# Designing a minibinder against a bacterial ABM domain

This site on a bacterial ABM domain-containing protein mixes small hydrophobic side chains with long, charged ones across helices, strands and a loop. A binder has to cover the former while leaving the latter a polar partner or access to water.

Target sequence: MLSLTVNLQVKPGHLENFLDAIKTNAERSFTDEPGCHYFDVSQDIDDDHHFMFFELYDDRDAVEDHRNAPHFKQWRKAVAEHVVPGSQKSVLAHRVFHHQ

Starting binder, 88 residues: SDELYDDIRYVAHFFNPEAEPELIAAAKKYPKAMKLEVKKALILQNLQEFGVKSLTPKERKKYEKTKKEIKAILKKHPEANIDFVKLD

Computed backbone of the complex, before any changes:
């Protein structure tokens, strides 16, 4: 099982449009991708333009399926428009421990 | 907006935002070559987006196939050589 942790910064004035886009991507990832087990979106309590995602996938093939999904392709447009260039940092990791 | 231009904006966002106008202009002249260059760039960008530094064997095979396709196009149309080297 692989986790994906994302950190990014939203452009000034783009919060509403960003939130609409990530809501769609997160909801469709969980609903339409059998290999996606959850997709949490958090907003930094000290910086309302800093967002963090926590995503869970079966394996590398499930991550590839996510990249090829129609909703992810729509998400790419939103990133280019609403996210500060160079601010997105991602780490893919093995899940070592979890609670149910 | 055309899907090719949306993909170019996304790729430029990650690799080189200053190159976007040149890439858009190249896409108007050489759309088929640009589609393949974007496909290659998206494979490489996925490594950076998800923090994976190496390709899996499956990902490497897909990447090498795309490079061969681009090379074949450029052999026939050398004027379509788009400077995606900065995106590699």
């Amino acid at each position: 099982m692989l986790s994906l942790t994302v950190n990014l910064q939203v452009k000034p004035g783009h919060l509403e449009n960003f939130l609409d886009a990530i809501k769609t991507n997160a909801e469709r990832s969980f609903t339409d991708e059998p290999g996606c087990h959850y997709f949490d979106v958090s907003q930094d309590i000290d910086d309302d333009h800093h967002f963090m995602f926590f995503e869970l996938y079966d394996d590398r093939d499930a991550v590839e399926d996510h990249r090829n999904a129609p909703h992810f392709k729509q998400w790419r447009k939103a990133v280019a428009e609403h996210v500060v260039p160079g601010s997105q940092k991602s780490v893919l990791a093995h899940r070592v421990f979890h609670h149910q | 907006s055309d899907e090719l231009y949306d993909d170019i904006r996304y790729v430029a966002h990650f690799f080189n935002p200053e190159a976007e106008p040149e890439l858009i202009a190249a896409a108007k002249k050489y759309p088929k070559a640009m589609k393949l260059e974007v496909k290659k760039a998206l494979i490489l960008q996925n490594l950076q987006e998800f923090g994976v530094k190496s390709l899996t064997p499956k990902e490497r095979k897909k990447y090498e196939k795309t490079k061969k396709e681009i090379k074949a196009i450029l052999k026939k149309h050398p004027e379509a050589n788009i400077d995606f080297v900065k995106l590699d």

All structures and effects described here are computed, not measured. Each mutant carries substitutions in the binder and is compared with its parent, the working design, which is the best so far.

## Binder helix 1 and the loop after helix 3

Binding after Tyr10Arg and Lys62Val is predicted to be worse than that of the working design. Binder Tyr10 lies against target Arg76 and Val79, while Lys62 only grazes target Glu64. The mutant cannot be placed reliably, but trading an aromatic ring for a positive charge beside Arg76 is a plausible cost.

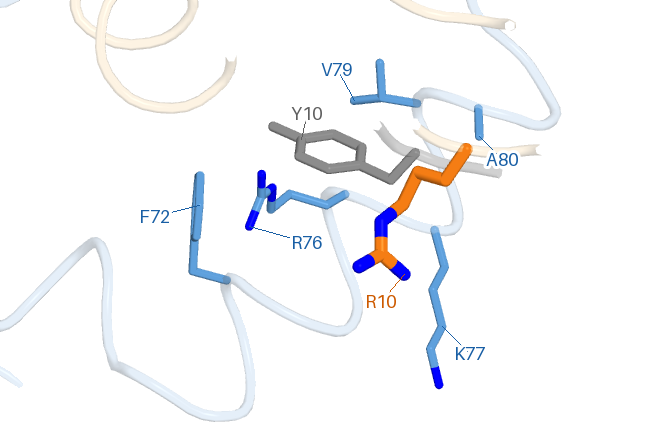
Tyr10Arg, with the old side chain in gray, the new one in orange and target residues, including Arg76 and Val79, in blue. Here and below, any dashes link polar atoms that lie close in one sampled model; the text counts only contacts that most of the models share.

The mutant carrying Tyr10Lys and Phe50Ala shows a large loss of predicted affinity. Binder Phe50 reaches from a loop to target Leu4, Val63, His66 and Arg67, a space that alanine is unlikely to fill. The binding mode becomes uncertain, and with two rings removed together, neither takes the blame alone.

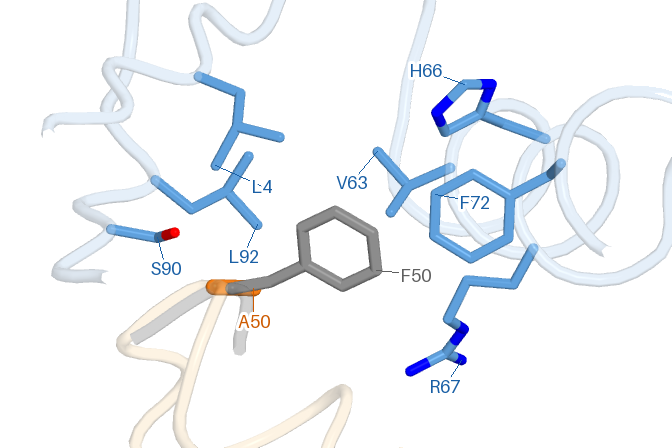
Phe50Ala laid onto the earlier design's pose, near target Leu4, Val63, His66 and Arg67.

With His13Met and Lys62Ser installed, the design is expected to be an inferior binder. Binder His13 nestles among target Val79, Ala80, Val83 and Pro85. A flexible methionine may fit there less well than a flat ring, though there is no dependable structure to check.

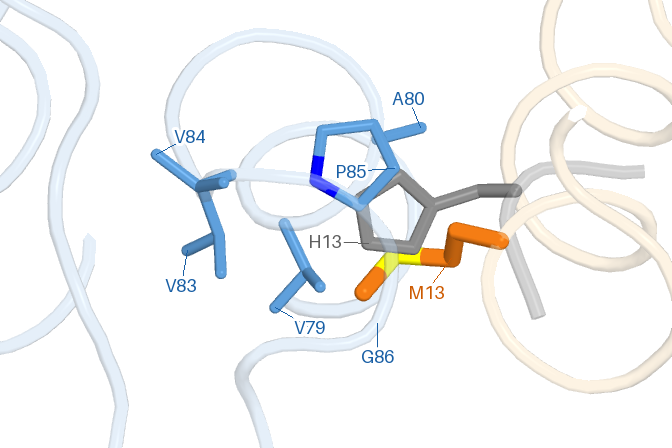
His13Met among target Val79, Ala80, Val83 and Pro85.

## Contacts with the target's loop and strands

His13Tyr, Asn46Asp and Gln48Glu yield a binder modelled to grip about as firmly as the working design, and they are not kept. Tyr13 retains the histidine's contacts and hydrogen-bonds to the backbone of target Val83 and Val84. Asp46 forms salt bridges with target Arg67 and Arg76, and Glu48 brushes target Ser90. Binder Phe14 loses its packing, however, which may offset these additions.

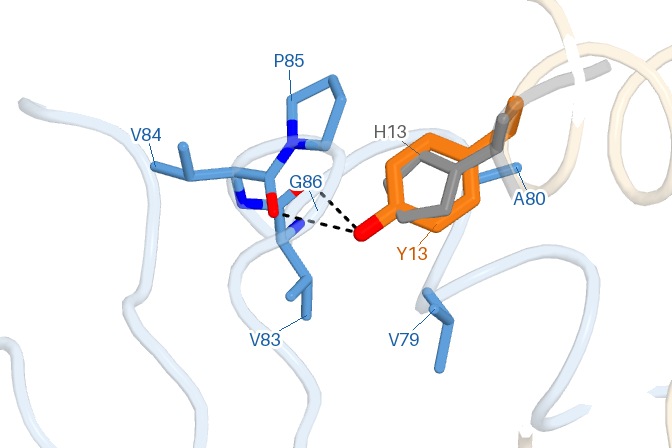
His13Tyr beside target Val79, Val83, Val84 and Pro85.

Predicted binding after Leu42Met and Val52Ile is on par with that of the working design, which stays in place. Met42, like leucine, only skims the target. Ile52 keeps the valine's contact with target Leu92 and gives up target Arg60 at no evident net cost.

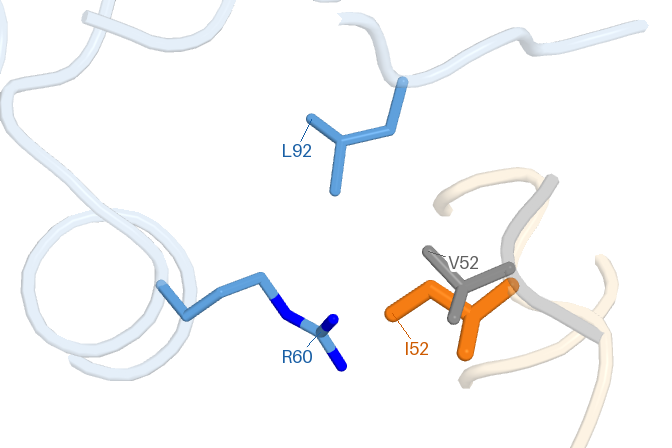
Val52Ile with target Arg60 and Leu92.

The mutant carrying Phe14Leu and Leu47Asn shows essentially no change in computed affinity and is set aside. Leu14 holds target Gln88 but loses Val79, and Asn47 sits at the fringe of target Ser90 and Val91. The binder shifts, gaining a salt bridge from its Asp7 to target Arg76 and hydrogen bonds to the target's loop, while losing contacts with target Leu4, Arg67 and Ser90. The exchange appears roughly even.

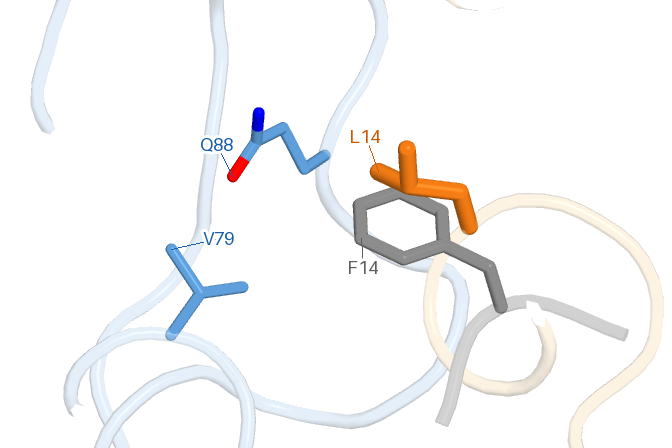
Phe14Leu with target Val79 and Gln88.

With His13Leu and Glu59Tyr in place, the prediction is an inferior binder. The substitutions remove the ring beside target Pro85 and the charge that pairs with target Arg60. Either loss could matter, and the mutant's position on the target is unresolved.

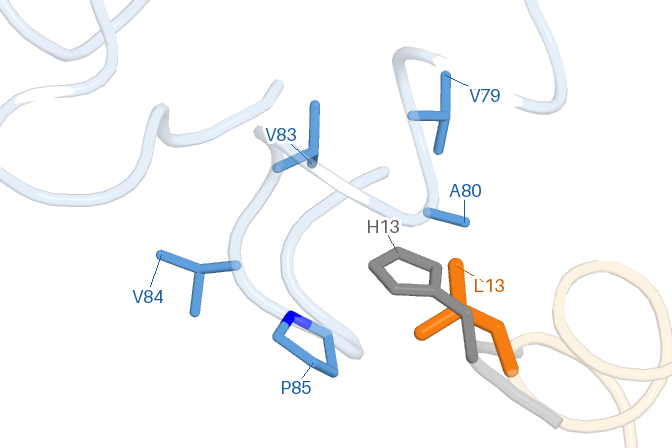
His13Leu near target Val79, Val83 and Pro85.

His13Glu and Leu47Ile give a binder expected to hold the target less firmly. No reliable complex emerges, but binder Leu47 has no stable contact to lose. Suspicion therefore falls on Glu13, which would bring a carboxylate to a largely nonpolar patch.

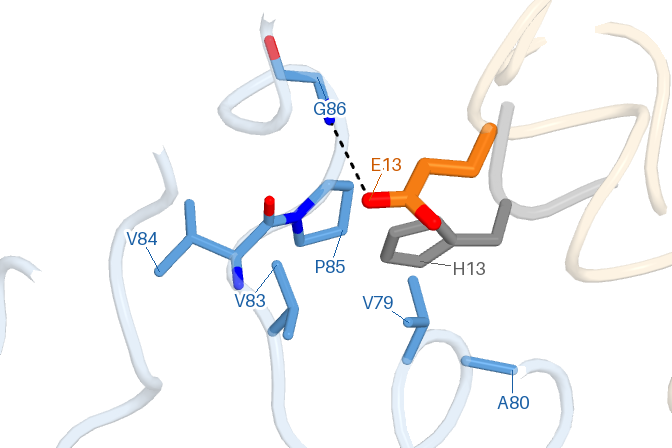
His13Glu near target Val79, Ala80, Val83 and Pro85.

## The periphery and binder helix 1

Binding after Glu37Leu and Phe84Leu is predicted to be better, and this mutant replaces the start as the working design. Neither position contacts the target steadily, before or after, so the effect is presumably indirect. Binder Glu49 gains a salt bridge with target Arg67 and trades its backbone hydrogen bond to target Ser90 for a side-chain bond and packing. Binder Phe50 loses target His66, and Val52 loses target Leu92.

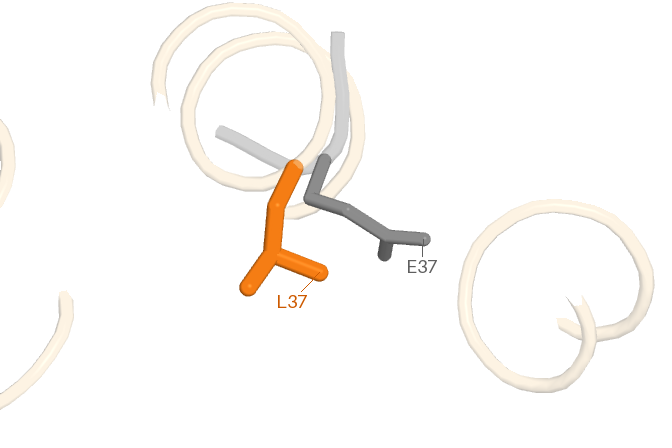
Glu37Leu, with no target residue close enough to be drawn.

Compared with this working design, the mutant carrying Glu3Pro, Tyr10Thr and Leu42Tyr loses predicted affinity. Pro3 gives up a salt bridge to target Lys73, and the short Thr10 touches target Arg76 and Ala80 but misses Val79. Binder Asp6 and Glu49 also lose contacts. Tyr42 now rests against target Arg76, apparently too little compensation.

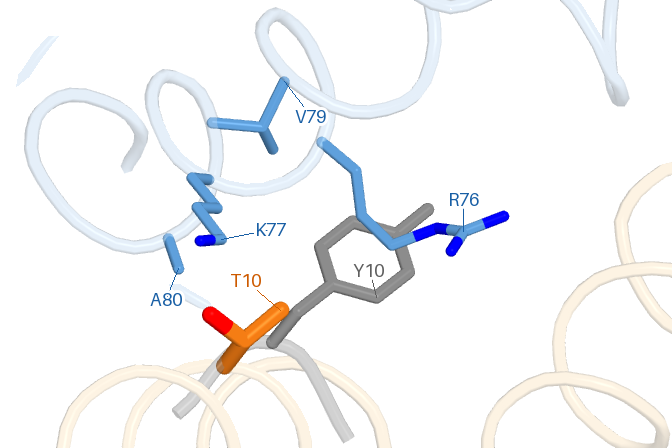
Tyr10Thr with target Arg76, Lys77, Val79 and Ala80.

Phe14Arg and the reversion Leu84Phe yield a binder modelled to grip more firmly, and both are carried forward. Arg14 only brushes target Gln88, where phenylalanine packs against both it and Val79. Position 84 still makes no steady contact, and binder Glu3 adds packing on target Lys73. These contacts do not readily explain the gain.

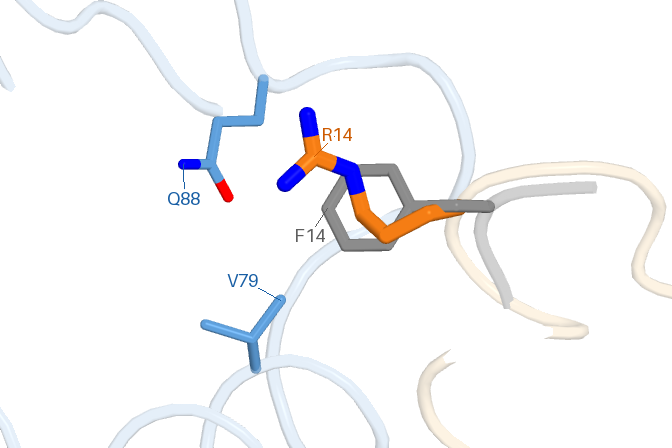
Phe14Arg with target Val79 and Gln88.

## Around target Val63, Arg67 and Ser90

Binding after Arg9Met and Phe50His is computed to be far worse. Binder Arg9 hardly reaches target Ala80, whereas Phe50 in the working design contacts target Leu4, Val63, Arg67, Ser90 and Leu92. The mutant has no trustworthy placement, but histidine is probably too polar for this mostly hydrophobic pocket.

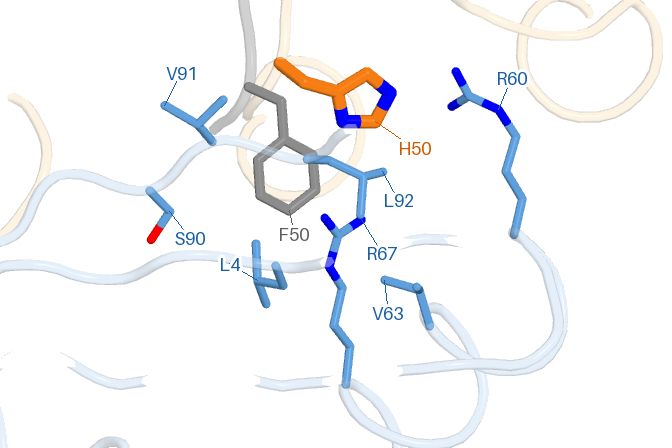
Phe50His among target Leu4, Val63, Arg67, Ser90 and Leu92.

The mutant carrying Arg9Met and Phe50Thr shows a large drop in predicted affinity. Met9 is as marginal a contact as arginine. Thr50 hydrogen-bonds to target Arg67 but packs only against Leu92, suggesting that a polar bond cannot replace a buried ring. Arg9Met is never tested alone, so it may contribute.

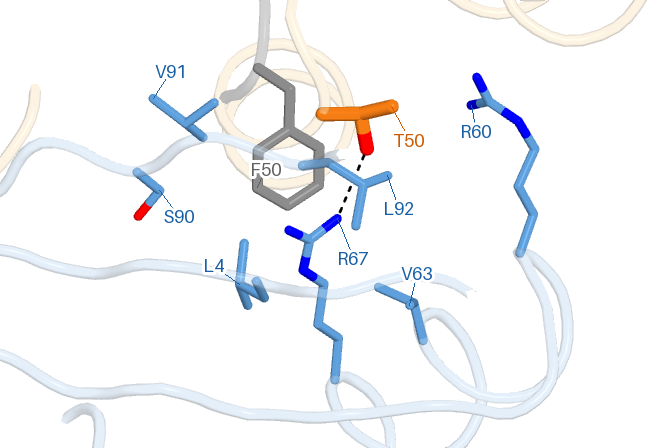
Phe50Thr with target Leu4, Val63, Arg67 and Leu92.

With Lys32Glu, Asn46Trp and Leu74Ile installed, the mutant is expected to be a superior binder and becomes the working design. Asn46 packs only against target Arg67, whereas Trp46 spreads over target Val63, Arg67 and Phe72 and hydrogen-bonds to Glu64. Binder Glu49 loses its salt bridge to Arg67. Positions 32 and 74 make no lasting target contact, so the broad indole is the likeliest source of the gain, though it is not isolated.

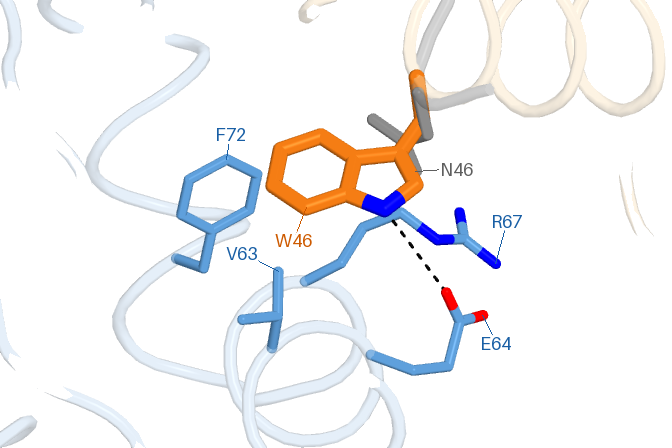
Asn46Trp with target Val63, Glu64, Arg67 and Phe72.

Glu49Ser and Thr56Trp produce a binder predicted to grip far less firmly. Trp56 adds target Leu2 and His94 to the threonine's contact with Arg60, and binder His13 and Arg14 gain contacts too. However, Ser49 scarcely reaches target Ser90, and binder Trp46 loses its bond to target Glu64. The lost interactions may be worth more than the added surface.

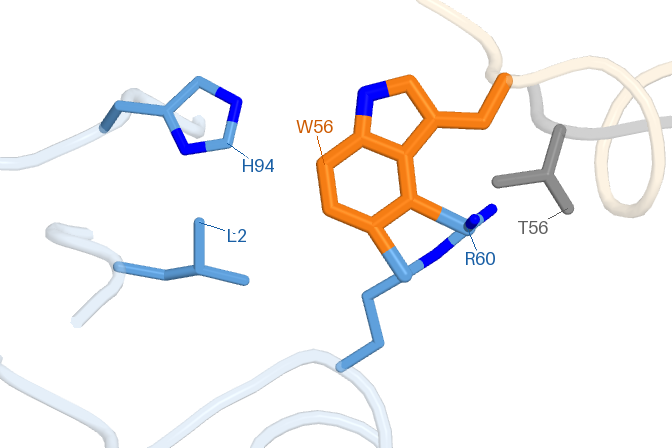
Thr56Trp with target Leu2, Arg60 and His94.

Modelled binding after Trp46Tyr and Phe50Leu is worse than that of the working design. Tyr46 keeps target Val63 and Arg67 and bonds to the backbone of Glu64, but loses Phe72. Leu50 makes only glancing contact with target Arg60, Val63 and Leu92. Both smaller side chains seem to leave this patch underfilled, which new hydrogen bonds from binder His13 do not make up for.

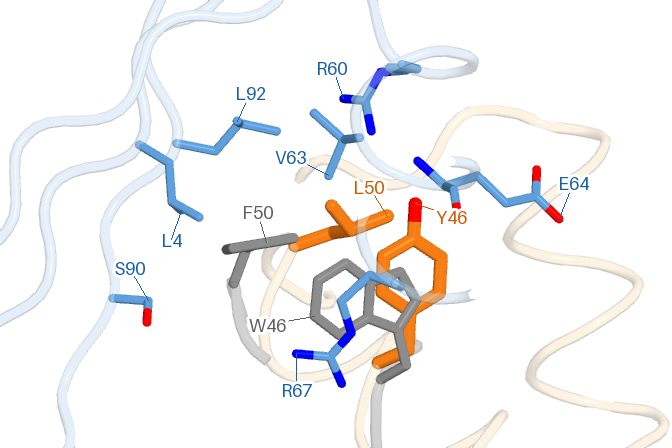
Trp46Tyr and Phe50Leu near target Leu4, Val63, Glu64, Arg67 and Leu92.

The mutant carrying Tyr10Gln and Glu49Ile shows a steep loss of computed affinity. It removes both the ring lying on target Arg76, Val79 and Ala80 and the carboxylate bonded to target Ser90. Its binding mode is uncertain, and the two effects cannot be separated.

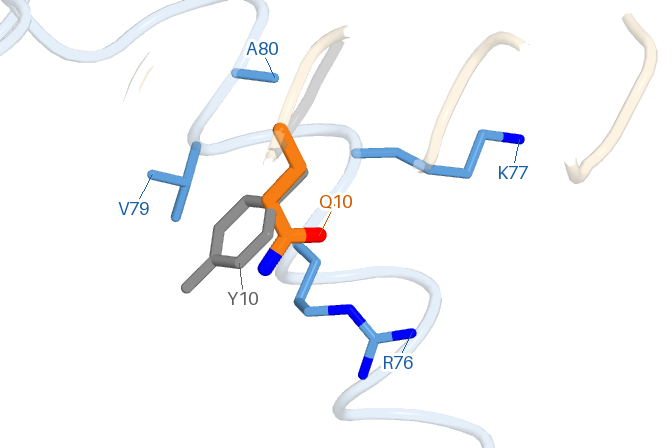
Tyr10Gln laid onto the earlier design's pose, near target Arg76, Val79 and Ala80.

## The whole interface

The best design carries Phe14Arg, Lys32Glu, Glu37Leu, Asn46Trp and Leu74Ile. It is predicted to bind far better than the start, with a confidently modelled interface.

Final sequence: SDELYDDIRYVAHRFNPEAEPELIAAAKKYPEAMKLLVKKALILQWLQEFGVKSLTPKERKKYEKTKKEIKAIIKKHPEANIDFVKLD

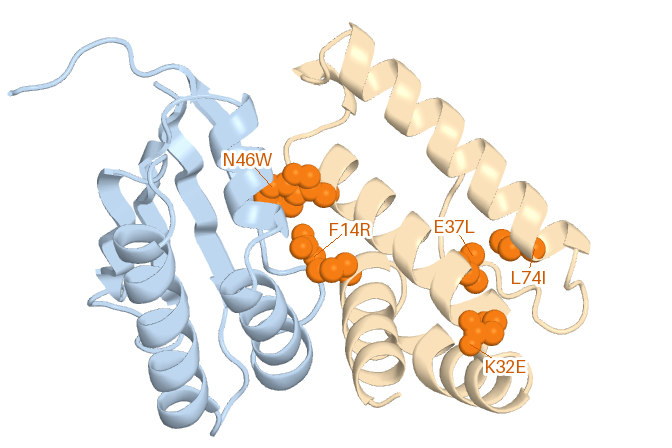
The final complex, with the target in pale blue, the binder in pale orange and side chains that differ from the start as orange spheres.

The predictions favor aromatic rings over the target's hydrophobic patches: binder Phe50 on Leu4, Val63 and Leu92, binder Trp46 across Val63, Arg67 and Phe72, and binder Tyr10 on Arg76 and Val79. Binder position 13 also appears to suit a ring, either histidine or tyrosine. Acidic side chains complete the interface, with binder Glu49 bonding to target Ser90, and binder Glu3, Asp6, Asp7 and Glu59 pairing with target Lys73, Lys77, Arg76 and Arg60, respectively.

Because the substitutions come in groups, these preferences are inferences. The predictions tolerate variety at binder position 14, but argue against smaller or more polar residues at 50, removing the rings at 10 and 13, and giving up Glu49, even when new contacts appear elsewhere.